Mutating a minibinder against phosphopantetheine adenylyltransferase

The target was phosphopantetheine adenylyltransferase: MASIAVCPGSFDPVTYGHLDIIKRGAHIFEQVYVCVLNNSSKKPLFSVEERCELLREVTKDIPNITVETSQGLLIDYAKRKNAKAILRGLRAVSDFEYEMQGTSVNRVLDESIETFFMMTNNQYSFLSSSIVKEVARYNGSVSEFVPPEVELALQQKFRQG

The starting binder was: HPPRLSREEIERILRKALEEGDPIVPDGSSGVVPIGNVDEETFEKFKKIAKKFDPNAKVMTVEEFLRER

Modelled complex:
């Protein structure tokens, strides 16, 4: 009943790997906030608004999902949502070591937050937004990696325009 | 003490993950790392990493965690 999780990410763009984790999180937690991180130190392909709209479109049939964006620390956002859990996906066990470095920082900032890691299905273990963008940049098909709405958005971004 | 997930809340989350067959690994912020729905080889890999970050972490299966209460 009180199990609220935040599922953070850049989602630039969202992939089937991300959706796998979001959907499974929606089964485990009573409410999931999918939080699009605004990382201004990198130049994303999609604006925050575009990433949020794509996420809303591809999750529209999942009733306990809410897509938002946040400025500032993830921990502060989670507290505003009364969330005590962060949900993160792992593509492989090796990602766990990397992710634990970030989790250690969050723990110092707010001891009340527990991060739950979930492994994606093996079919998505290689999948990242960076790989999707590279394939799309070179006119490769990404239909196996992202929903049709996202594939169209990628085509439009790389059409010189 | 900042409020955190109660043991009852954690147990409920972990039980739902078991029912769905979903691999799940909490970060061990309380010193306990109950790992669920992974094979033995994968469990040992997660255990090794968790102990790198906290050598005193109690790593167990979710089934063991739920049994201990």
């Amino acid at each position: 009943m009180a199990s609220i999780a935040v599922c953070p990410g850049s989602f630039d763009p969202v992939t089937y790997g991300h959706l796998d984790i979001i959907k499974r999180g929606a089964h485990i937690f009573e409410q999931v906030y999918v939080c699009v991180l605004n990382n201004s130190s990198k130049k994303p392909l999609f604006s925050v608004e575009e990433r949020c709209e794509l996420l809303r479109e591809v999750t529209k049939d999942i009733p306990n999902i809410t897509v938002e964006t946040s400025q500032g620390l993830l921990i502060d956002y989670a507290k505003r949502k009364n969330a005590k859990a962060i949900l993160r996906g792992l593509r492989a066990v090796s990602d766990f070591e990397y992710e634990m470095q970030g989790t250690s920082v969050n723990r110092v900032l707010d001891e009340s937050i527990e991060t739950f890691f979930m492994m994606t299905n093996n079919q998505y273990s290689f999948l990242s937004s960076s790989i999707v963008k590279e394939v799309a940049r070179y006119n490769g098909s990404v239909s196996e990696f992202v929903p049709p709405e996202v594939e169209l958005a990628l085509q439009q971004k790389f059409r010189q325009g | 003490h900042p409020p955190r997930l109660s043991r009852e809340e954690i147990e409920r989350i972990l039980r739902k993950a078991l029912e769905e067959g979903d691999p799940i690994v909490p970060d061990g912020s309380s010193g306990v790392v109950p790992i669920g729905n992974v094979d033995e080889e994968t469990f040992e890999k997660f255990k090794k990493i968790a102990k790198k970050f906290d050598p005193n972490a109690k790593v167990m299966t979710v089934e063991e965690f739920l049994r201990e209460r």

Every structure and outcome below was computed, and none was confirmed by experiment.

1. The first variant changed the binder's lysine 16 to glutamate, glycine 28 to serine and serine 29 to arginine. On the target, the lysine had touched Ile28, the glycine Glu114, and the serine both Arg107 and Glu114. With these mutations, predicted affinity fell. No reliable bound structure emerged, so the blame could not be assigned, and the starting binder remained the parent sequence.

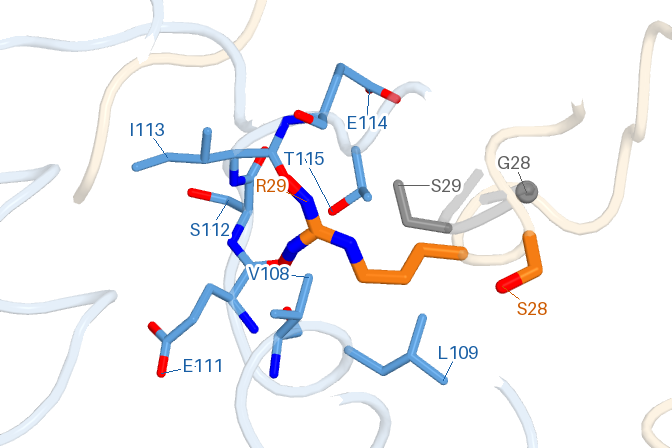
Glycine 28 to serine and serine 29 to arginine near target Glu111 through Thr115, with old side chains gray, new ones orange and target residues blue. In every panel, a dashed line is a polar contact in that particular model; the description keeps to bonds found in a majority of the models.

2. Lysine 16 to valine altered a first-helix residue that lay against target Ile28. The variant showed essentially unchanged predicted binding and was not kept. Valine still reached Ile28, suggesting that this contact needed only a little hydrocarbon and no positive charge.

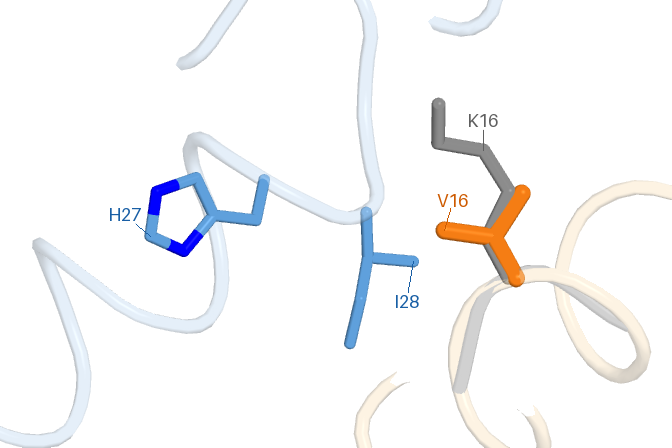
Lysine 16 to valine, with target His27 and Ile28.

3. Glutamate 20 to arginine reversed a first-helix charge that had no consistent partner on the target. Given this mutation, the binder was expected to bind far better. Arg20 rested against target His27, while binder Pro2 gained contacts with target Lys79 and Ser112. Arginine's length and flat end probably suited the histidine ring. This became the parent sequence.

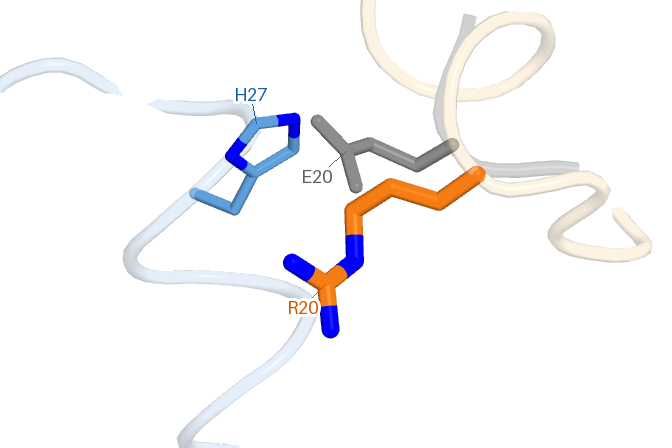
Glutamate 20 to arginine, with target His27.

4. Glycine 28 to aspartate added a side chain in the first strand, where the backbone had hydrogen-bonded to target Glu114. For predicted binding, this was very harmful. The backbone bonded to target Arg107 instead, and binder Pro26 and Ser29 lost packing contacts. Aspartate may have been repelled by Glu114, or resisted a backbone shape that glycine allowed.

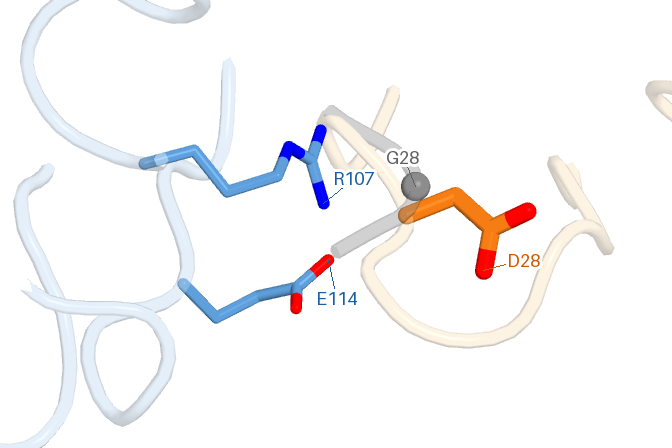
Glycine 28 to aspartate, with target Arg107 and Glu114.

5. Phenylalanine 53 to tyrosine added a hydroxyl to a second-helix ring lying against target Glu97, Met100 and Gln101. The computed verdict was a probably neutral change. Tyrosine stayed against Met100 and Gln101 and hydrogen-bonded to the backbone of Glu97. That bond may only have repaid the cost of taking the hydroxyl out of water.

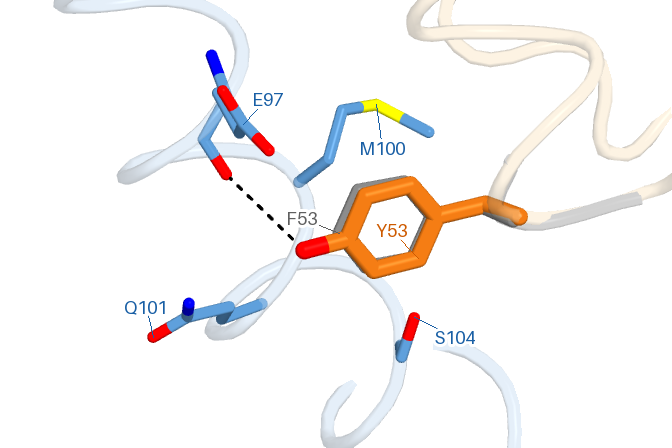
Phenylalanine 53 to tyrosine, with target Glu97, Met100, Gln101 and Ser104.

6. Isoleucine 13 to valine trimmed a first-helix side chain nestled among target Ile28, Phe29 and Phe116. With this mutation, modelled affinity was preserved. Valine reached the same residues, so this hydrophobic patch apparently tolerated a slightly smaller occupant. The parent sequence kept isoleucine.

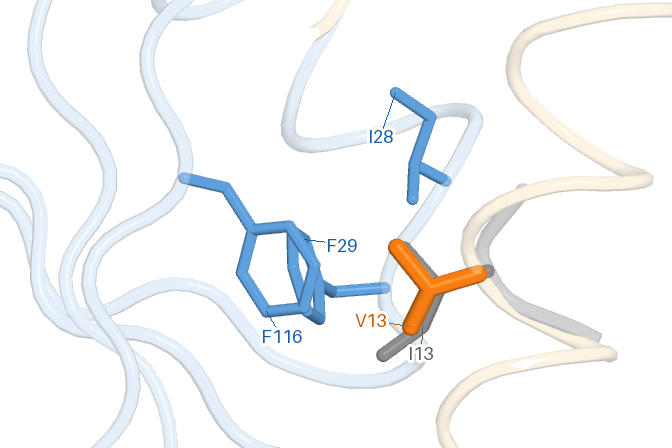
Isoleucine 13 to valine, with target Ile28, Phe29 and Phe116.

7. Aspartate 27 to proline came with serine 29 to alanine and serine 30 to glutamate. Among other contacts, Asp27 had paired its backbone with target Thr115, while Ser29 hydrogen-bonded to target Glu114 and Ser30 grazed it. The variant showed sharply reduced predicted binding and could not be placed reliably. Proline lacks the amide hydrogen used in strand pairing, making it a plausible but unproven cause.

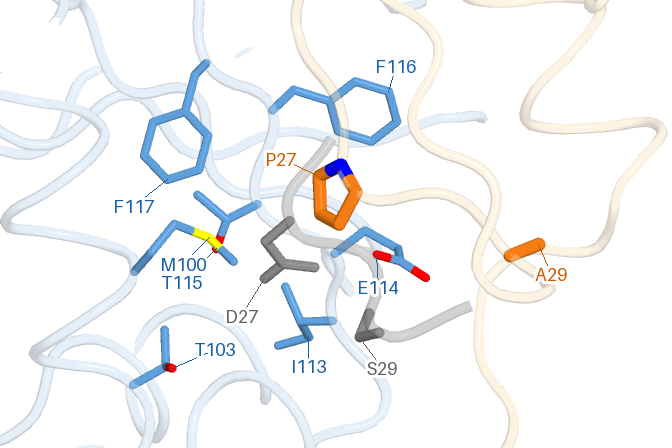
Aspartate 27 to proline and serine 29 to alanine, near target Thr103, Glu114 and Thr115.

8. Glutamate 9 to aspartate shortened a first-helix side chain that formed a salt bridge with target Lys84. So altered, the binder was expected to bind about as well as before. Asp9 lost the bridge and only brushed target Met1, which suggested that the bridge contributed little.

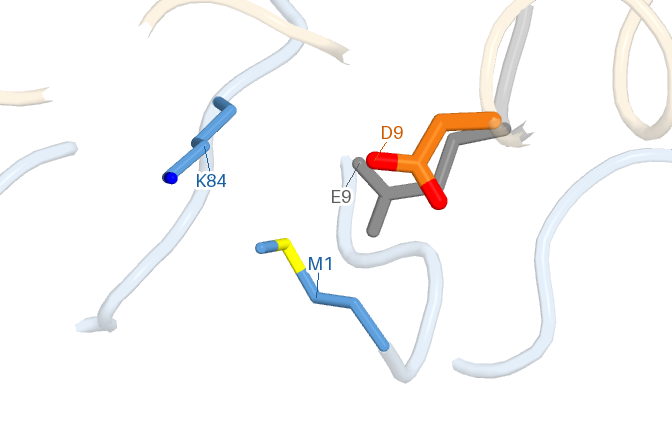
Glutamate 9 to aspartate, with target Met1 and Lys84.

9. Isoleucine 24 to phenylalanine put a ring on the first strand, where isoleucine had met target Phe116. The mutation was harmful to predicted binding. Phe24 touched both Phe116 and Met118 of the target, and binder Arg20 came close to the similarly charged target Arg24. That repulsion, or an awkward fit for the ring, may have outweighed the added contact.

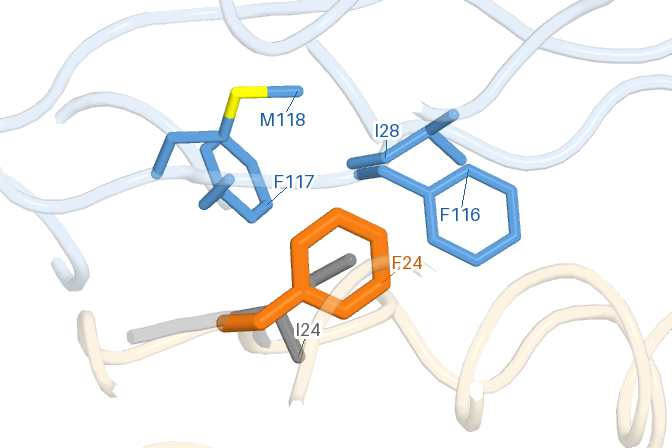
Isoleucine 24 to phenylalanine, with target Ile28, Phe116, Phe117 and Met118.

10. Proline 23 to lysine changed a loop residue that leaned on target Met119. The prediction pointed to a neutral change. Lysine kept that contact and added a hydrogen bond between the two backbones, so the proline ring seemed dispensable. The parent sequence stayed as it was.

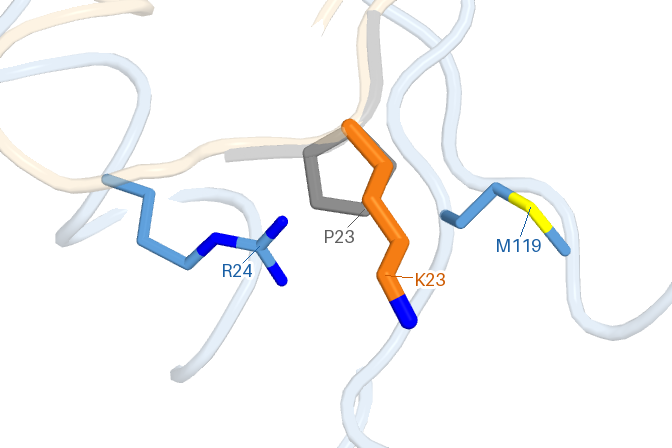
Proline 23 to lysine, with target Arg24 and Met119.

11. Leucine 5 to tyrosine enlarged a residue in the binder's opening loop that sat against target Lys84 and Phe116. With tyrosine there, predicted affinity dropped steeply. Tyr5 kept both partners and reached target Ala85, but binder Pro2 and Glu9 lost contacts. The larger, more polar ring may have displaced the surrounding segment.

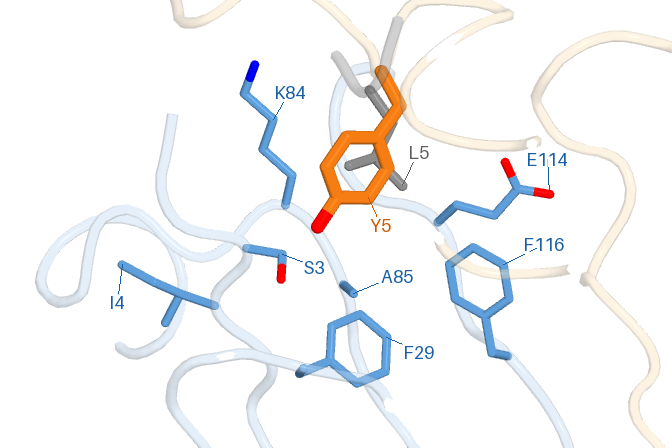
Leucine 5 to tyrosine, near target Lys84, Ala85 and Phe116.

12. Isoleucine 24 to arginine placed a charge at the strand position facing target Phe116. This variant showed far weaker predicted binding, with no dependable bound arrangement. A long, charged side chain was probably costly to bury against this hydrophobic surface.

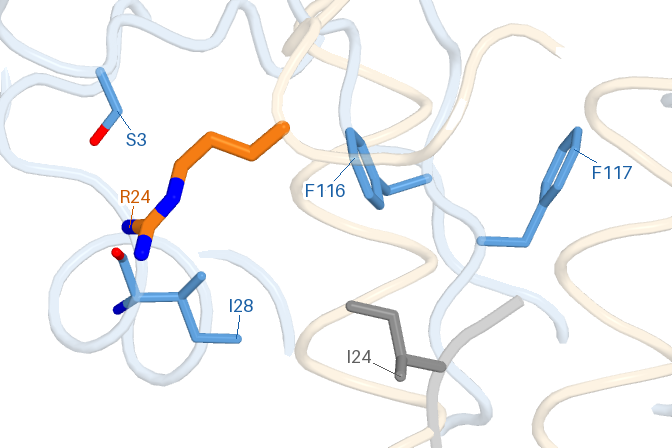
Isoleucine 24 to arginine, laid onto the parent sequence's pose, near target Ile28, Phe116 and Phe117.

13. Glutamate 9 to arginine reversed the charge that had paired with target Lys84. The computed result was probably a worse binder. Arg9 hardly reached Lys84, and binder Pro2 and Arg4 lost contacts with target Ser112. Since aspartate had given up the salt bridge harmlessly, the likelier problem was a bulky positive residue beside the lysine.

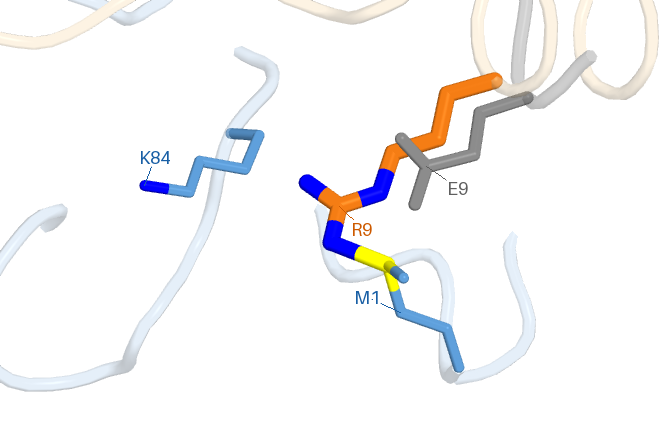
Glutamate 9 to arginine, with target Met1 and Lys84.

14. Glutamate 9 to tyrosine, lysine 16 to glutamate and phenylalanine 46 to leucine were made together. The first two had contacted target Lys84 and Ile28, respectively, while Phe46, in the second helix, covered target Leu90, Val93, Phe96 and Met119. The combination was very damaging to predicted binding. Tyr9 and Glu16 still touched their positions' old partners, but Leu46 lost Leu90 and Met119. An underfilled hydrophobic patch was one possible cause, though no variant isolated it.

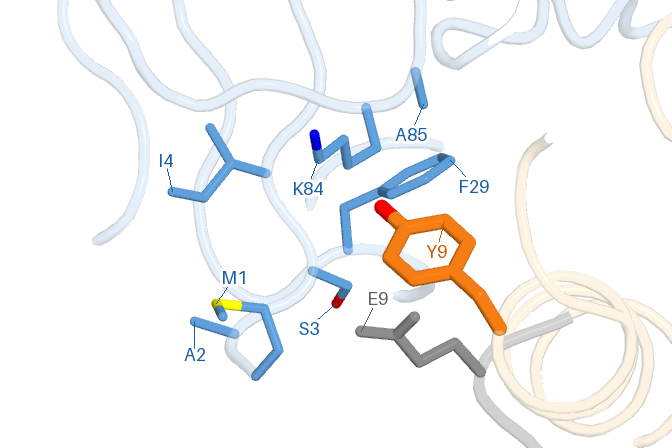
Glutamate 9 to tyrosine, near target Ser3, Phe29 and Lys84.

15. Proline 26 to leucine replaced a first-strand residue resting on target Glu114 and Phe116. With this mutation, predicted affinity climbed a long way. Leucine had the same partners, so its contacts alone did not explain the gain. It may have filled the space better or allowed a more regular strand, and binder Asp27 no longer pressed against the similarly charged Glu114. Leu26 joined Arg20 in the parent sequence.

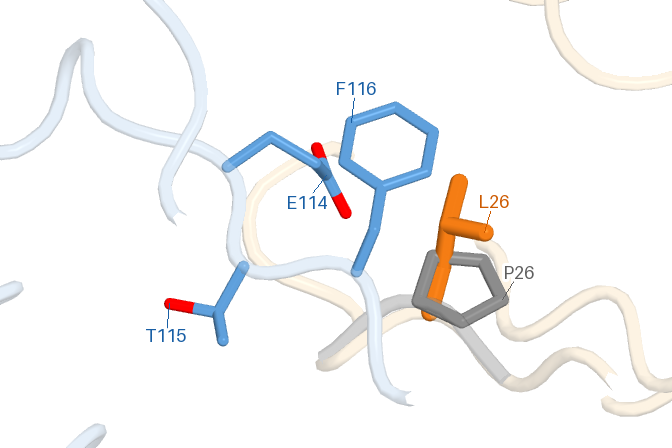
Proline 26 to leucine, with target Glu114, Thr115 and Phe116.

16. Arginine 4 to asparagine was combined with isoleucine 24 to histidine and serine 30 to lysine. On the target, the arginine had contacted Glu111 and Ser112, the isoleucine Phe116, and the serine, faintly, Glu114. The variant showed much poorer predicted binding and gave no trustworthy complex. Histidine was a reasonable suspect given the other results at position 24, but its effect could not be separated.

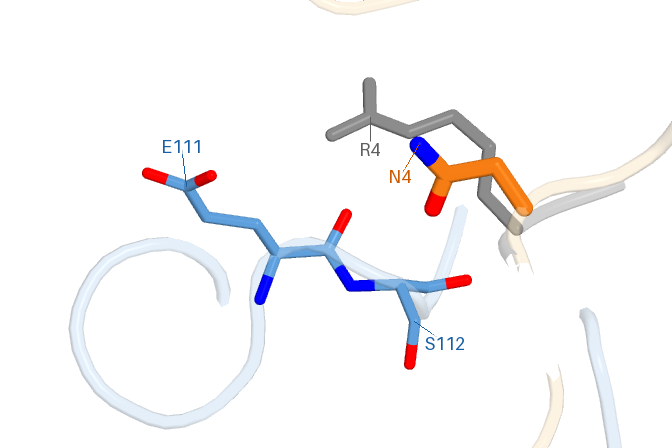
Arginine 4 to asparagine, with target Glu111 and Ser112.

17. Leucine 18 to isoleucine, serine 30 to aspartate and valine 32 to threonine altered the first helix, a loop and the second strand. Only Ser30 had even grazed the target, at Glu114. Given all three, the binder was expected to bind better. None of the new residues made a lasting contact, but binder Pro3, Ile24 and Val25 gained packing against target Lys84, Met118 and Phe117, respectively. The benefit was presumably indirect and could not be credited to one mutation. All three entered the parent sequence.

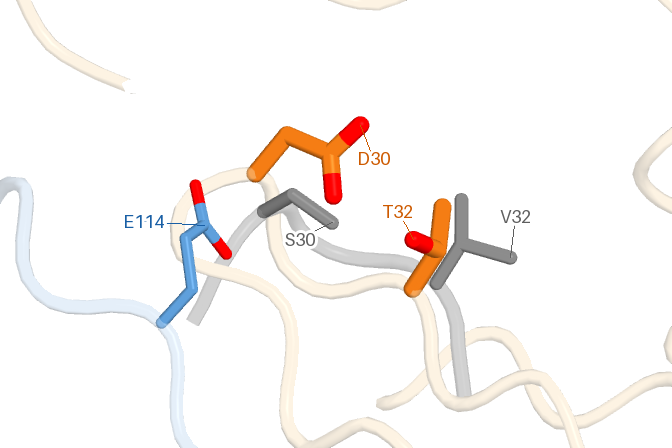
Serine 30 to aspartate and valine 32 to threonine, with target Glu114.

18. Isoleucine 13 to tyrosine put a large ring at the helix position touching target Ile28, Phe29 and Phe116. For modelled binding, this was severely harmful. Tyrosine kept those partners and hydrogen-bonded to target Ser3, but binder Leu14, Asp22 and Lys52 lost packing contacts. The site had accepted the smaller valine, so excess bulk probably pried other parts of the interface apart.

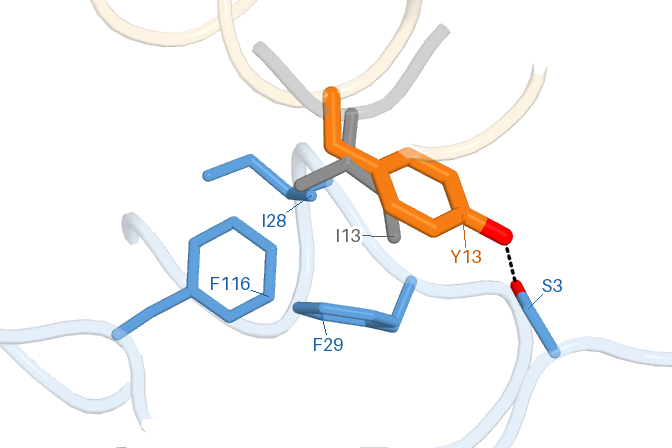
Isoleucine 13 to tyrosine, with target Ser3, Ile28, Phe29 and Phe116.

19. Aspartate 22 to lysine reversed a loop charge that had formed a salt bridge with target Arg24 and touched target Met118. The change was predicted to be about neutral. Lysine bridged to target Asp20 instead and hydrogen-bonded to target Asn121, apparently trading one set of polar partners for another. It was not kept.

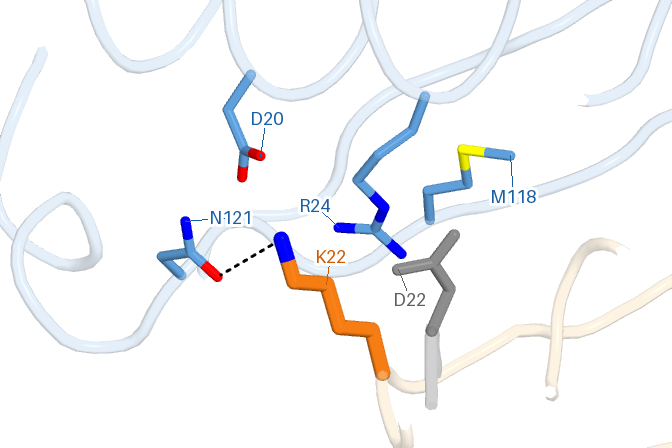
Aspartate 22 to lysine, with target Asp20, Arg24, Met118 and Asn121.

The best design was variant 17, predicted to bind far better than the start. It carried leucine 18 to isoleucine, glutamate 20 to arginine, proline 26 to leucine, serine 30 to aspartate and valine 32 to threonine.

Its sequence was: HPPRLSREEIERILRKAIERGDPIVLDGSDGTVPIGNVDEETFEKFKKIAKKFDPNAKVMTVEEFLRER

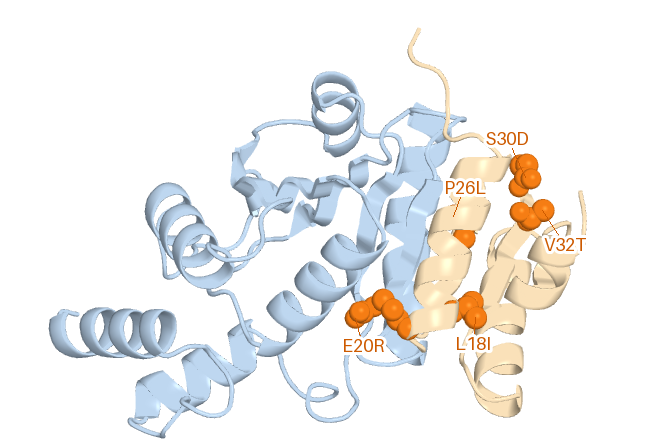
The final complex, with the target pale blue, the binder pale orange and side chains that differ from the start as orange spheres.

For this target, the predictions favored a binder strand paired backbone to backbone with a target strand, with binder Val25 opposite target Phe117 and binder Asp27 opposite target Thr115. Around target Phe116 and Met118, they favored medium-sized aliphatic side chains on the binder: leucine at 5 and 26, isoleucine or valine at 13, and isoleucine at 24. Binder Phe46, Ile49 and Phe53 covered the target helix running from Val93 to Gln101, with tyrosine also accepted at 53. Arginine was strongly preferred to glutamate at binder position 20, beside target His27, while positions 16, 22 and 23 each tolerated a quite different side chain.

The predictions argued against aromatic rings at binder positions 5, 13 and 24, arginine at 9 or 24, and aspartate in place of Gly28. Proline at 27 and a smaller residue at 46 also looked risky, although both were tried only alongside other mutations. Extra contacts were a poor guide by themselves, since several larger side chains touched more of the target while lowering predicted binding.